# Shaping a minibinder against a Victivallis vadensis leucine-rich repeat protein

The starting design is a 77-residue, three-helix minibinder set against a leucine-rich repeat domain-containing protein from Victivallis vadensis. No binder here has been made or tested, so all structures and outcomes are predictions.

Target sequence, possibly one domain of the protein: MMSVSGKLTAIADQIRTHYGISGNMSIADMIRVINAGKSLIDRTLTSVTIPGGVTSIGTRAFQNCTALTSITIPNSVTTIGTRAFQNCTALTSITIPNSVTSIGDYAFSSCSALTSIVIPSSVTSIGGGAFQGCTNLTDIYCGFAEGAVSGAPWDAPDTTTIHYNATT

Starting design: DDDDDDDEAFEKFLSFVLEKLEEFGEKEDLDKYSNEQIMTIMKLFASVYSQKNNLSEEEFDKFLFKFFIYILKKYSR

This is the structural model for those sequences.
Amino acid sequence: MMSVSGKLTAIADQIRTHYGISGNMSIADMIRVINAGKSLIDRTLTSVTIPGGVTSIGTRAFQNCTALTSITIPNSVTTIGTRAFQNCTALTSITIPNSVTSIGDYAFSSCSALTSIVIPSSVTSIGGGAFQGCTNLTDIYCGFAEGAVSGAPWDAPDTTTIHYNATT
Amino acid sequence: DDDDDDDEAFEKFLSFVLEKLEEFGEKEDLDKYSNEQIMTIMKLFASVYSQKNNLSEEEFDKFLFKFFIYILKKYSR
């Protein structure tokens, strides 16, 4: 089995090789590392399975993951943080597990490929702007009654239909 | 002095992410995961820390940058 140290060495080697970094790092090398990390993740991450035992998808966790088309969120997650999926422009669907109680501000902002979303009845809080810029979002299915979670329509497009007391 | 405060705060962030990665590696075979998948998992652990400690966007970006610089320096060939 590969150790954590061995895996981190492999990751470091991949970054150095991809961007031609050897020896001591200059300021220009450090700028390339920042750009490499962001660009590599954005361009290659198409799917993610979040490990069991994770209780929170934190602030900006998948912000700007523009190639992400699918994600598996385990039943241990209770919180989807502020801007957690902001600009996930290739995300066509997402399953929010019944363990989630809160969805942060702008959590799905600019998820422009998202066509529908089911918000389970366990959710008691949805932040402002959560669906801002979801230009293809036609339906939000809420497992709760109208008025139970404040702030609807959370900046969803005017063309979005919100369905309350949805059973699916 | 300000650098000393930043170093202490970064050390807490770094310790958290590495400890979570060690816990993950005890339960999972790291050979089954691509480097990109592990980088994403590390970013996820960083975001958990950020949420728990109310890091600003600027603080989160700074610590994530310093984390990858740390990895590049620590795990050199």

The binder's first helix rests on target V4, L8 and P51. Its second runs from the target's helical region, around I11 and Q14, to loops carrying I50, V54 and F62. Its third covers target M25, V33 and I34 and forms a salt bridge with R60. Each mutant is built from, and compared with, the working design, meaning the best so far.

## L to S at position 30, E to I at 57, Y to F at 75

Binder L30 touches target V4, and E57 pairs with target R60. Binder Y75 lies against target S5, L8 and T9. Does binding rise after these substitutions?

Prediction: No, it falls, and the starting design stays. The mutant cannot be placed reliably on the target, so its contacts offer no explanation.

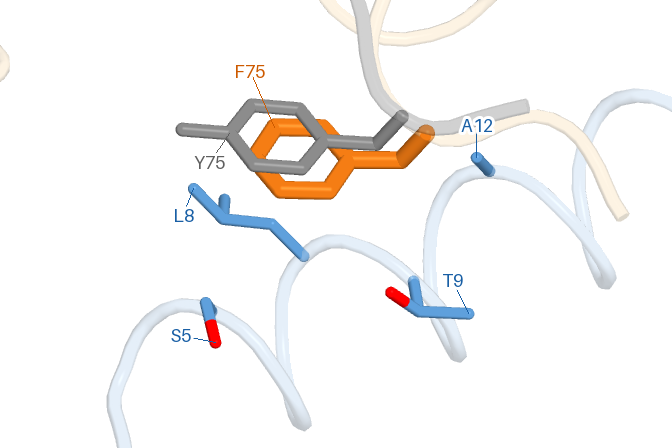
Y to F at position 75 near target S5, L8 and T9, with the old side chain gray, the new orange and target residues blue. The close-ups each come from a single predicted structure, whose polar contacts are dashed; the description keeps to bonds found in a majority of the models.

## F to K at position 65, R to Q at 77

Third-helix F65 rests on target M30 and I34, while the binder's terminal R77 meets target D13. What is the effect on binding?

Prediction: Positive. Both substitutions carry forward. K65 still reaches target I34, plausibly through lysine's hydrocarbon stem, and Q77 grazes target R16. These sparser contacts do not explain the gain.

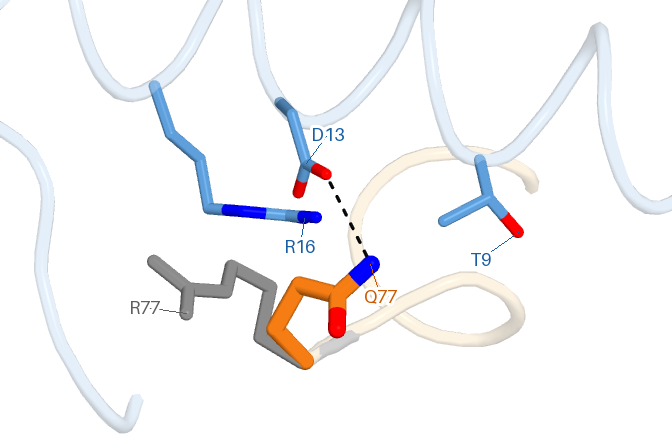
R to Q at position 77, with target T9, D13 and R16.

## F to H at position 68

F68, in the binder's third helix, leans on target I41. Is the histidine mutant worse at binding than the working design?

Prediction: No, they are comparable, and F68 stays. H68 only brushes target S39 and I41, while hydrogen bonds to target R60 and A61 appear elsewhere. The phenyl ring's packing seems dispensable, or else is compensated.

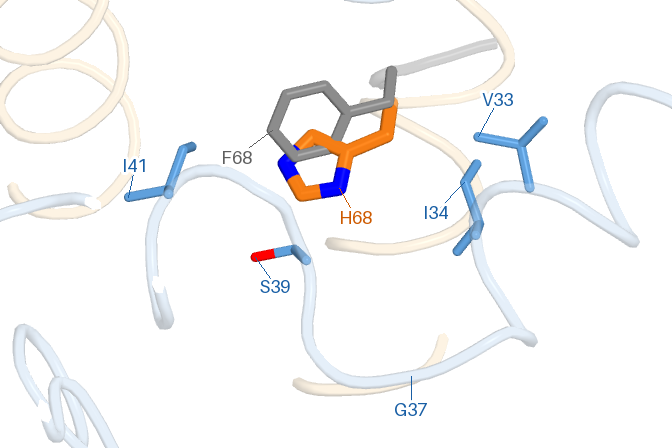
F to H at position 68, with target G37, S39 and I41.

## L to G at position 44

Binder L44, on the second helix, nestles among target I50, V54, I57 and F62. Does glycine here impair binding?

Prediction: Yes, severely, so L44 stays. No dependable bound arrangement emerges. Glycine probably empties a hydrophobic pocket, and its flexibility may also loosen the helix.

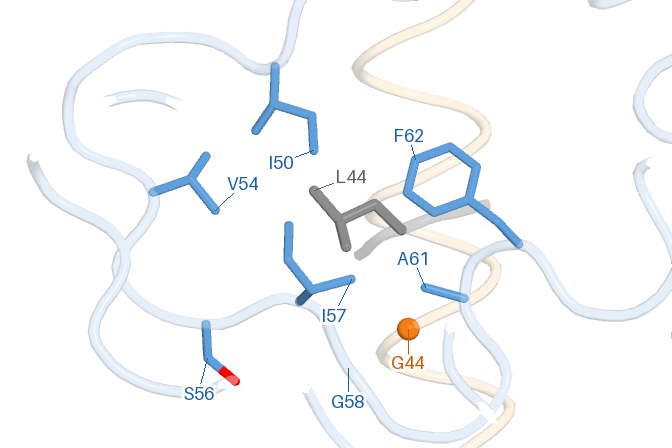
L to G at position 44, with target I50, V54, I57 and F62.

## L to V at position 18, E to R at 57, Q to E at 77

Binder L18, on the first helix, grazes target L8. Binder E57 lies against target R60, and Q77 skims target R16. Does binding rise with this trio?

Prediction: No, it falls steeply, and none is kept. The bound arrangement is uncertain. Arginine might repel target R60, and valine might weaken its helix, but neither cause is isolated.

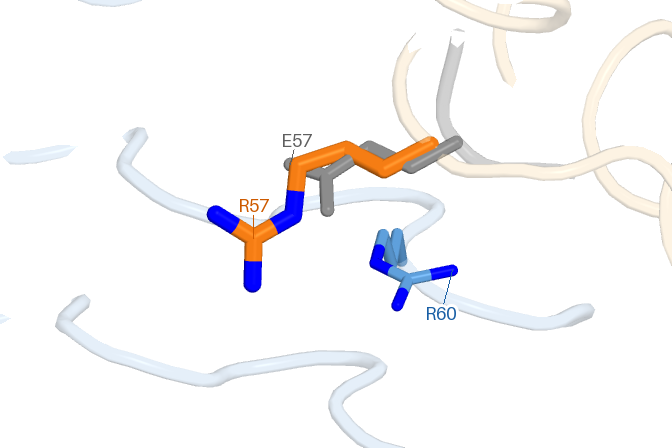
E to R at position 57, with target R60.

## F to Y at position 45

F45, on the binder's second helix, only just reaches target V54. What is tyrosine's effect on binding?

Prediction: Positive, and Y45 joins the working design. It settles more fully against target V54. That closer fit may outweigh the loss of binder L44's contact with target I57 and of a hydrogen bond to the backbone of target G58.

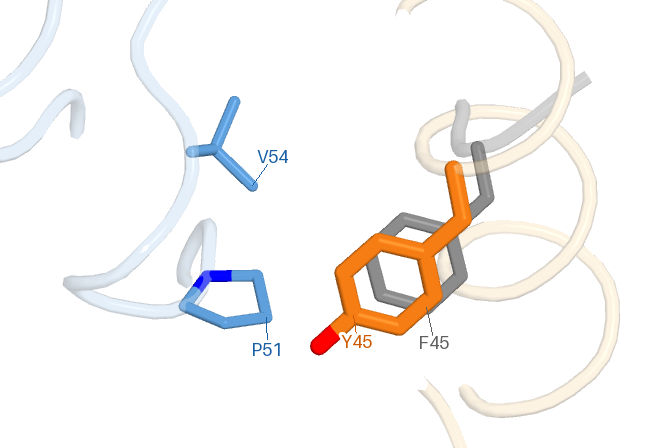
F to Y at position 45, with target P51 and V54.

## D to E at position 31, L to V at 72, S to G at 76

Binder loop residues D31 and S76 lightly touch the target, at M1 and M2 and at R16 respectively. Third-helix L72 sits against target A12, I15 and V33. Does this mutant bind worse than the working design?

Prediction: No, it binds better, and all three carry forward. E31 rests on target M2, V72 meets target I15, R16, M25 and V33, and G76 skims target A12, D13 and R16. New hydrogen bonds reach target S47 and D13. Longer reach at 31 or a more flexible tail could help, though the credit cannot be divided.

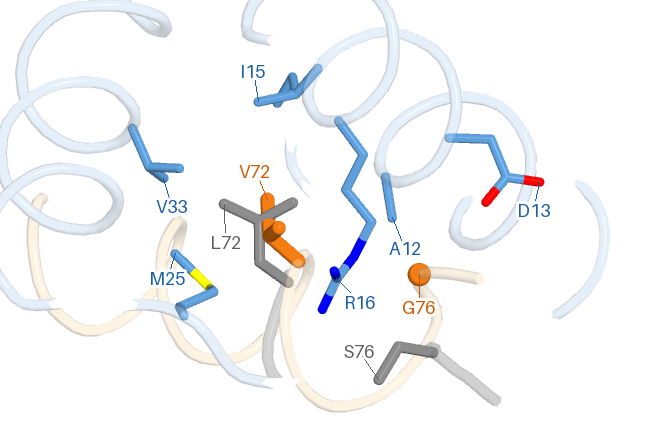
L to V at position 72 and S to G at 76, with target I15, R16, M25 and V33.

## V to I at position 48

Binder V48, on the second helix, presses against target V54. Does isoleucine impair binding?

Prediction: Yes, binding is impaired, so valine stays. I48 merely brushes target V54 and S56, and binder L44 loses target F62. The extra carbon may nudge the helix out of its close fit.

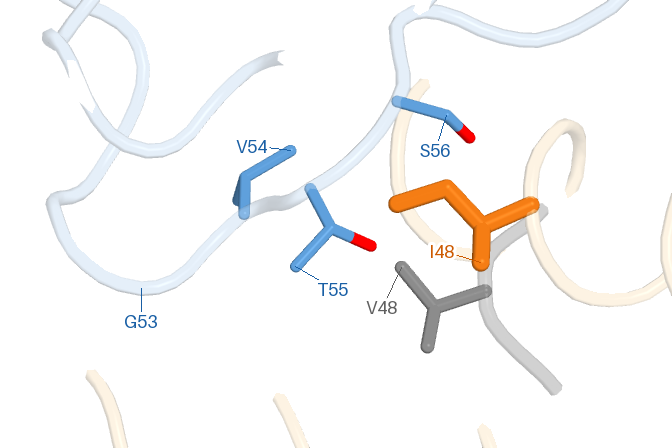
V to I at position 48, with target V54 and S56.

## F to M at position 24, E to I at 36, T to M at 40, F to H at 68

First-helix F24 touches target P51. On the second helix, E36 hydrogen-bonds to target Q14 and touches T44, while T40 meets target L45 and F62. Binder F68 grazes target V33. Does binding rise after all four changes?

Prediction: Yes, it rises, and this becomes the working design. I36 contacts target L40, I41 and L45, and M40 adds target I41 and A61. M24 keeps target P51, and H68 meets target G37. Broader hydrophobic coverage from 36 and 40 is a plausible reason, although neither is tried alone.

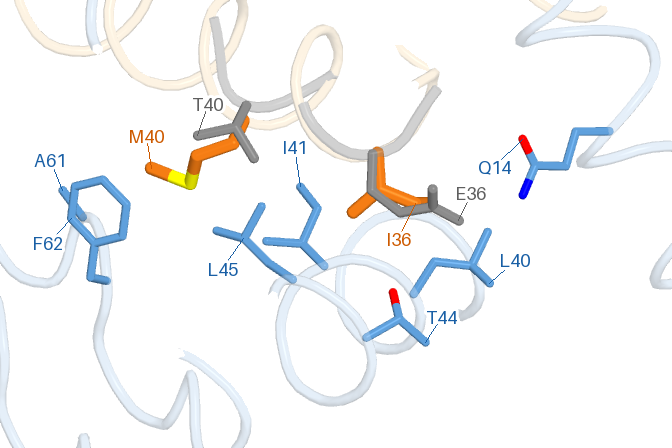
E to I at position 36 and T to M at 40, with target L40, I41, L45 and F62.

## M to F at position 24, E to D at 31, I to V at 38, K to R at 43

Binder M24 touches target P51, and E31 target M2. On the second helix, I38 meets target K7 and I11, and K43 hydrogen-bonds to target A61's backbone. What is the effect on binding?

Prediction: Negative, so none is adopted. Those contacts all persist. R43 adds a salt bridge with target D42 but approaches the target's positively charged K38. Repulsion could contribute, as could the shorter side chains at 31 and 38.

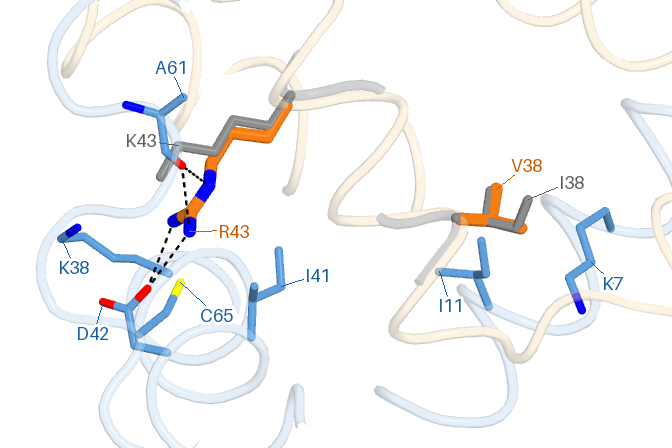
K to R at position 43 and I to V at 38, with target K7, I11, K38, D42 and A61.

## E to Q at position 28, Y to H at 45

Binder loop residue E28 skims target P51, and Y45 covers target G53 and V54. Is this mutant a worse binder than the working design?

Prediction: Yes, worse, and it is set aside. Q28 still skims target P51, but H45 retains only a faint touch on target V54. The smaller, more polar ring probably covers this loop poorly, though a role for Q28 remains possible.

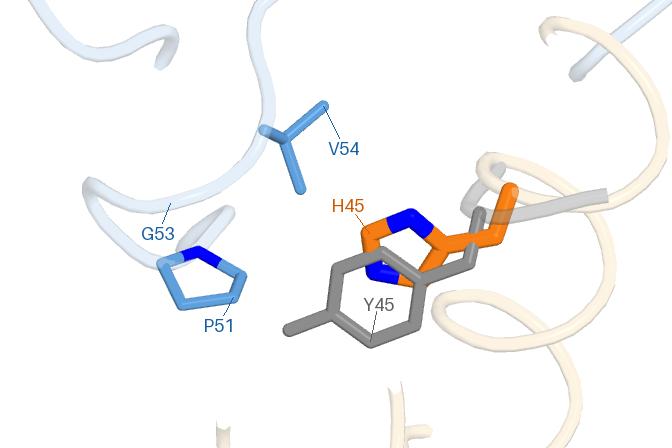
Y to H at position 45, with target P51, G53 and V54.

## N to R at position 35, I to Q at 41

On the binder's second helix, N35 hydrogen-bonds to target K7 and Q14, and I41 lies against target V48 and P51. Does this pair of substitutions impair binding?

Prediction: Yes, greatly, and neither is kept. R35 touches target A10, I11 and Q14 but makes neither hydrogen bond, and Q41 loses target V48. Lost polar pairing, lost hydrophobic packing or both may be responsible.

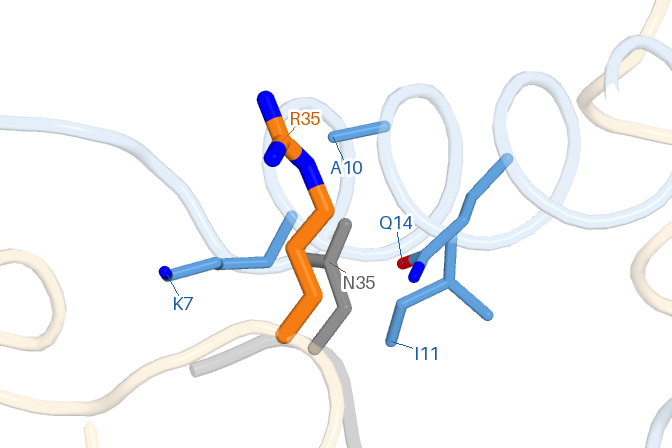
N to R at position 35, with target K7, A10, I11 and Q14.

## E to A at position 31, K to R at 43

Binder E31 rests on target M2, and K43 bonds to target A61's backbone. Does binding rise with alanine and arginine in their places?

Prediction: No, it falls, and the working design stands. Both interactions survive, leaving the cause unclear. Positions 31 and 43 again change together, so arginine cannot be singled out.

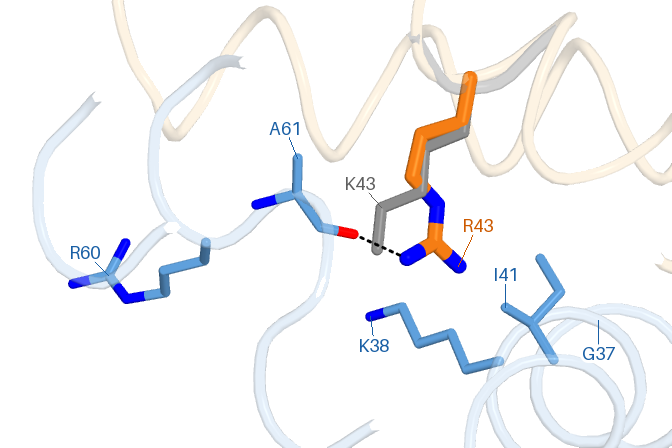
K to R at position 43, with target K38, I41 and A61.

## L to G at position 21

L21, on the binder's first helix, lies against target V4 and L8. What is glycine's effect on binding?

Prediction: Negative, so L21 stays. G21 loses target L8 and scarcely reaches V4. Leucine likely supplies useful hydrophobic cover and steadies its helix.

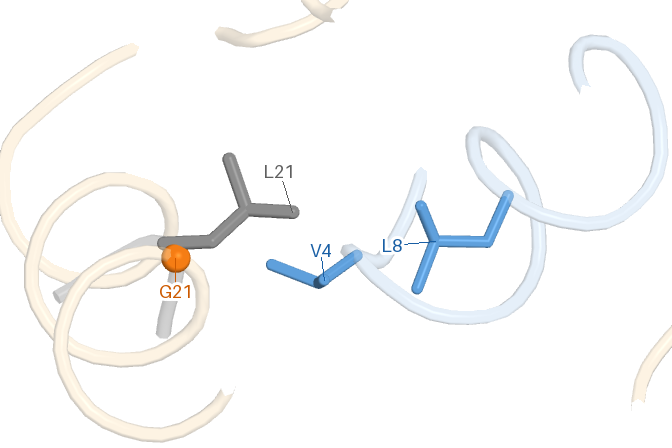
L to G at position 21, with target V4 and L8.

## E to W at position 57

Binder E57 forms a salt bridge with target R60. Is the tryptophan mutant worse at binding than the working design?

Prediction: No, they are comparable, and E57 stays. W57 lies against target T59 and R60, so packing by its broad ring may make up for the lost charge pair.

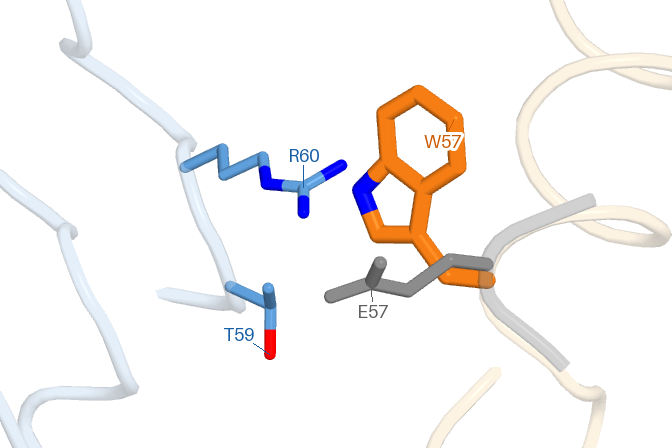
E to W at position 57, with target T59 and R60.

## What does this target want from a binder?

The best design is the one completed by the substitutions at 24, 36, 40 and 68. It is predicted to bind far better than the start, with a confidently modelled interface.

Final design: DDDDDDDEAFEKFLSFVLEKLEEMGEKEDLEKYSNIQIMMIMKLYASVYSQKNNLSEEEFDKFLKKFHIYIVKKYGQ

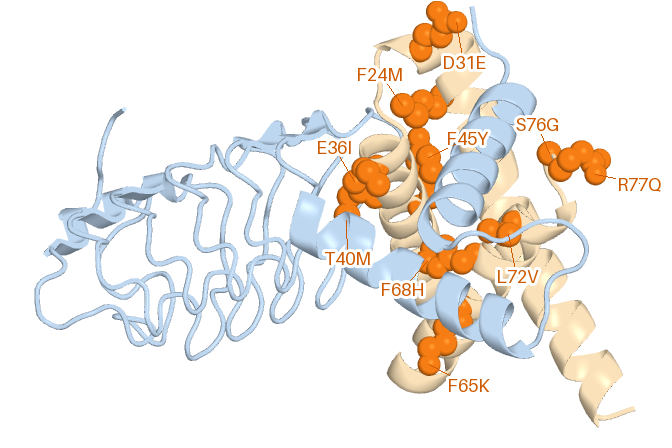
The final complex, with the target pale blue, the binder pale orange and side chains that differ from the start as orange spheres.

The predictions favor a largely hydrophobic second helix fitted closely to the target. Single substitutions give the clearest evidence: leucine at binder position 44 among target I50, V54 and F62, tyrosine at 45 and compact valine at 48 against target V54, and first-helix leucine at 21 over target V4 and L8.

Grouped substitutions suggest, less firmly, hydrophobic side chains at binder positions 36, 40, 41 and 72, a hydrogen-bonding asparagine at 35, and keeping E31 with K43. Position 57 accepts glutamate or tryptophan, and 68 phenylalanine or histidine.

The predictions disfavor glycine at binder position 21 or 44 and isoleucine at 48. Arginine at 35, 43 or 57, glutamine at 41 and histidine at 45 also warrant caution, though each appears only alongside other changes.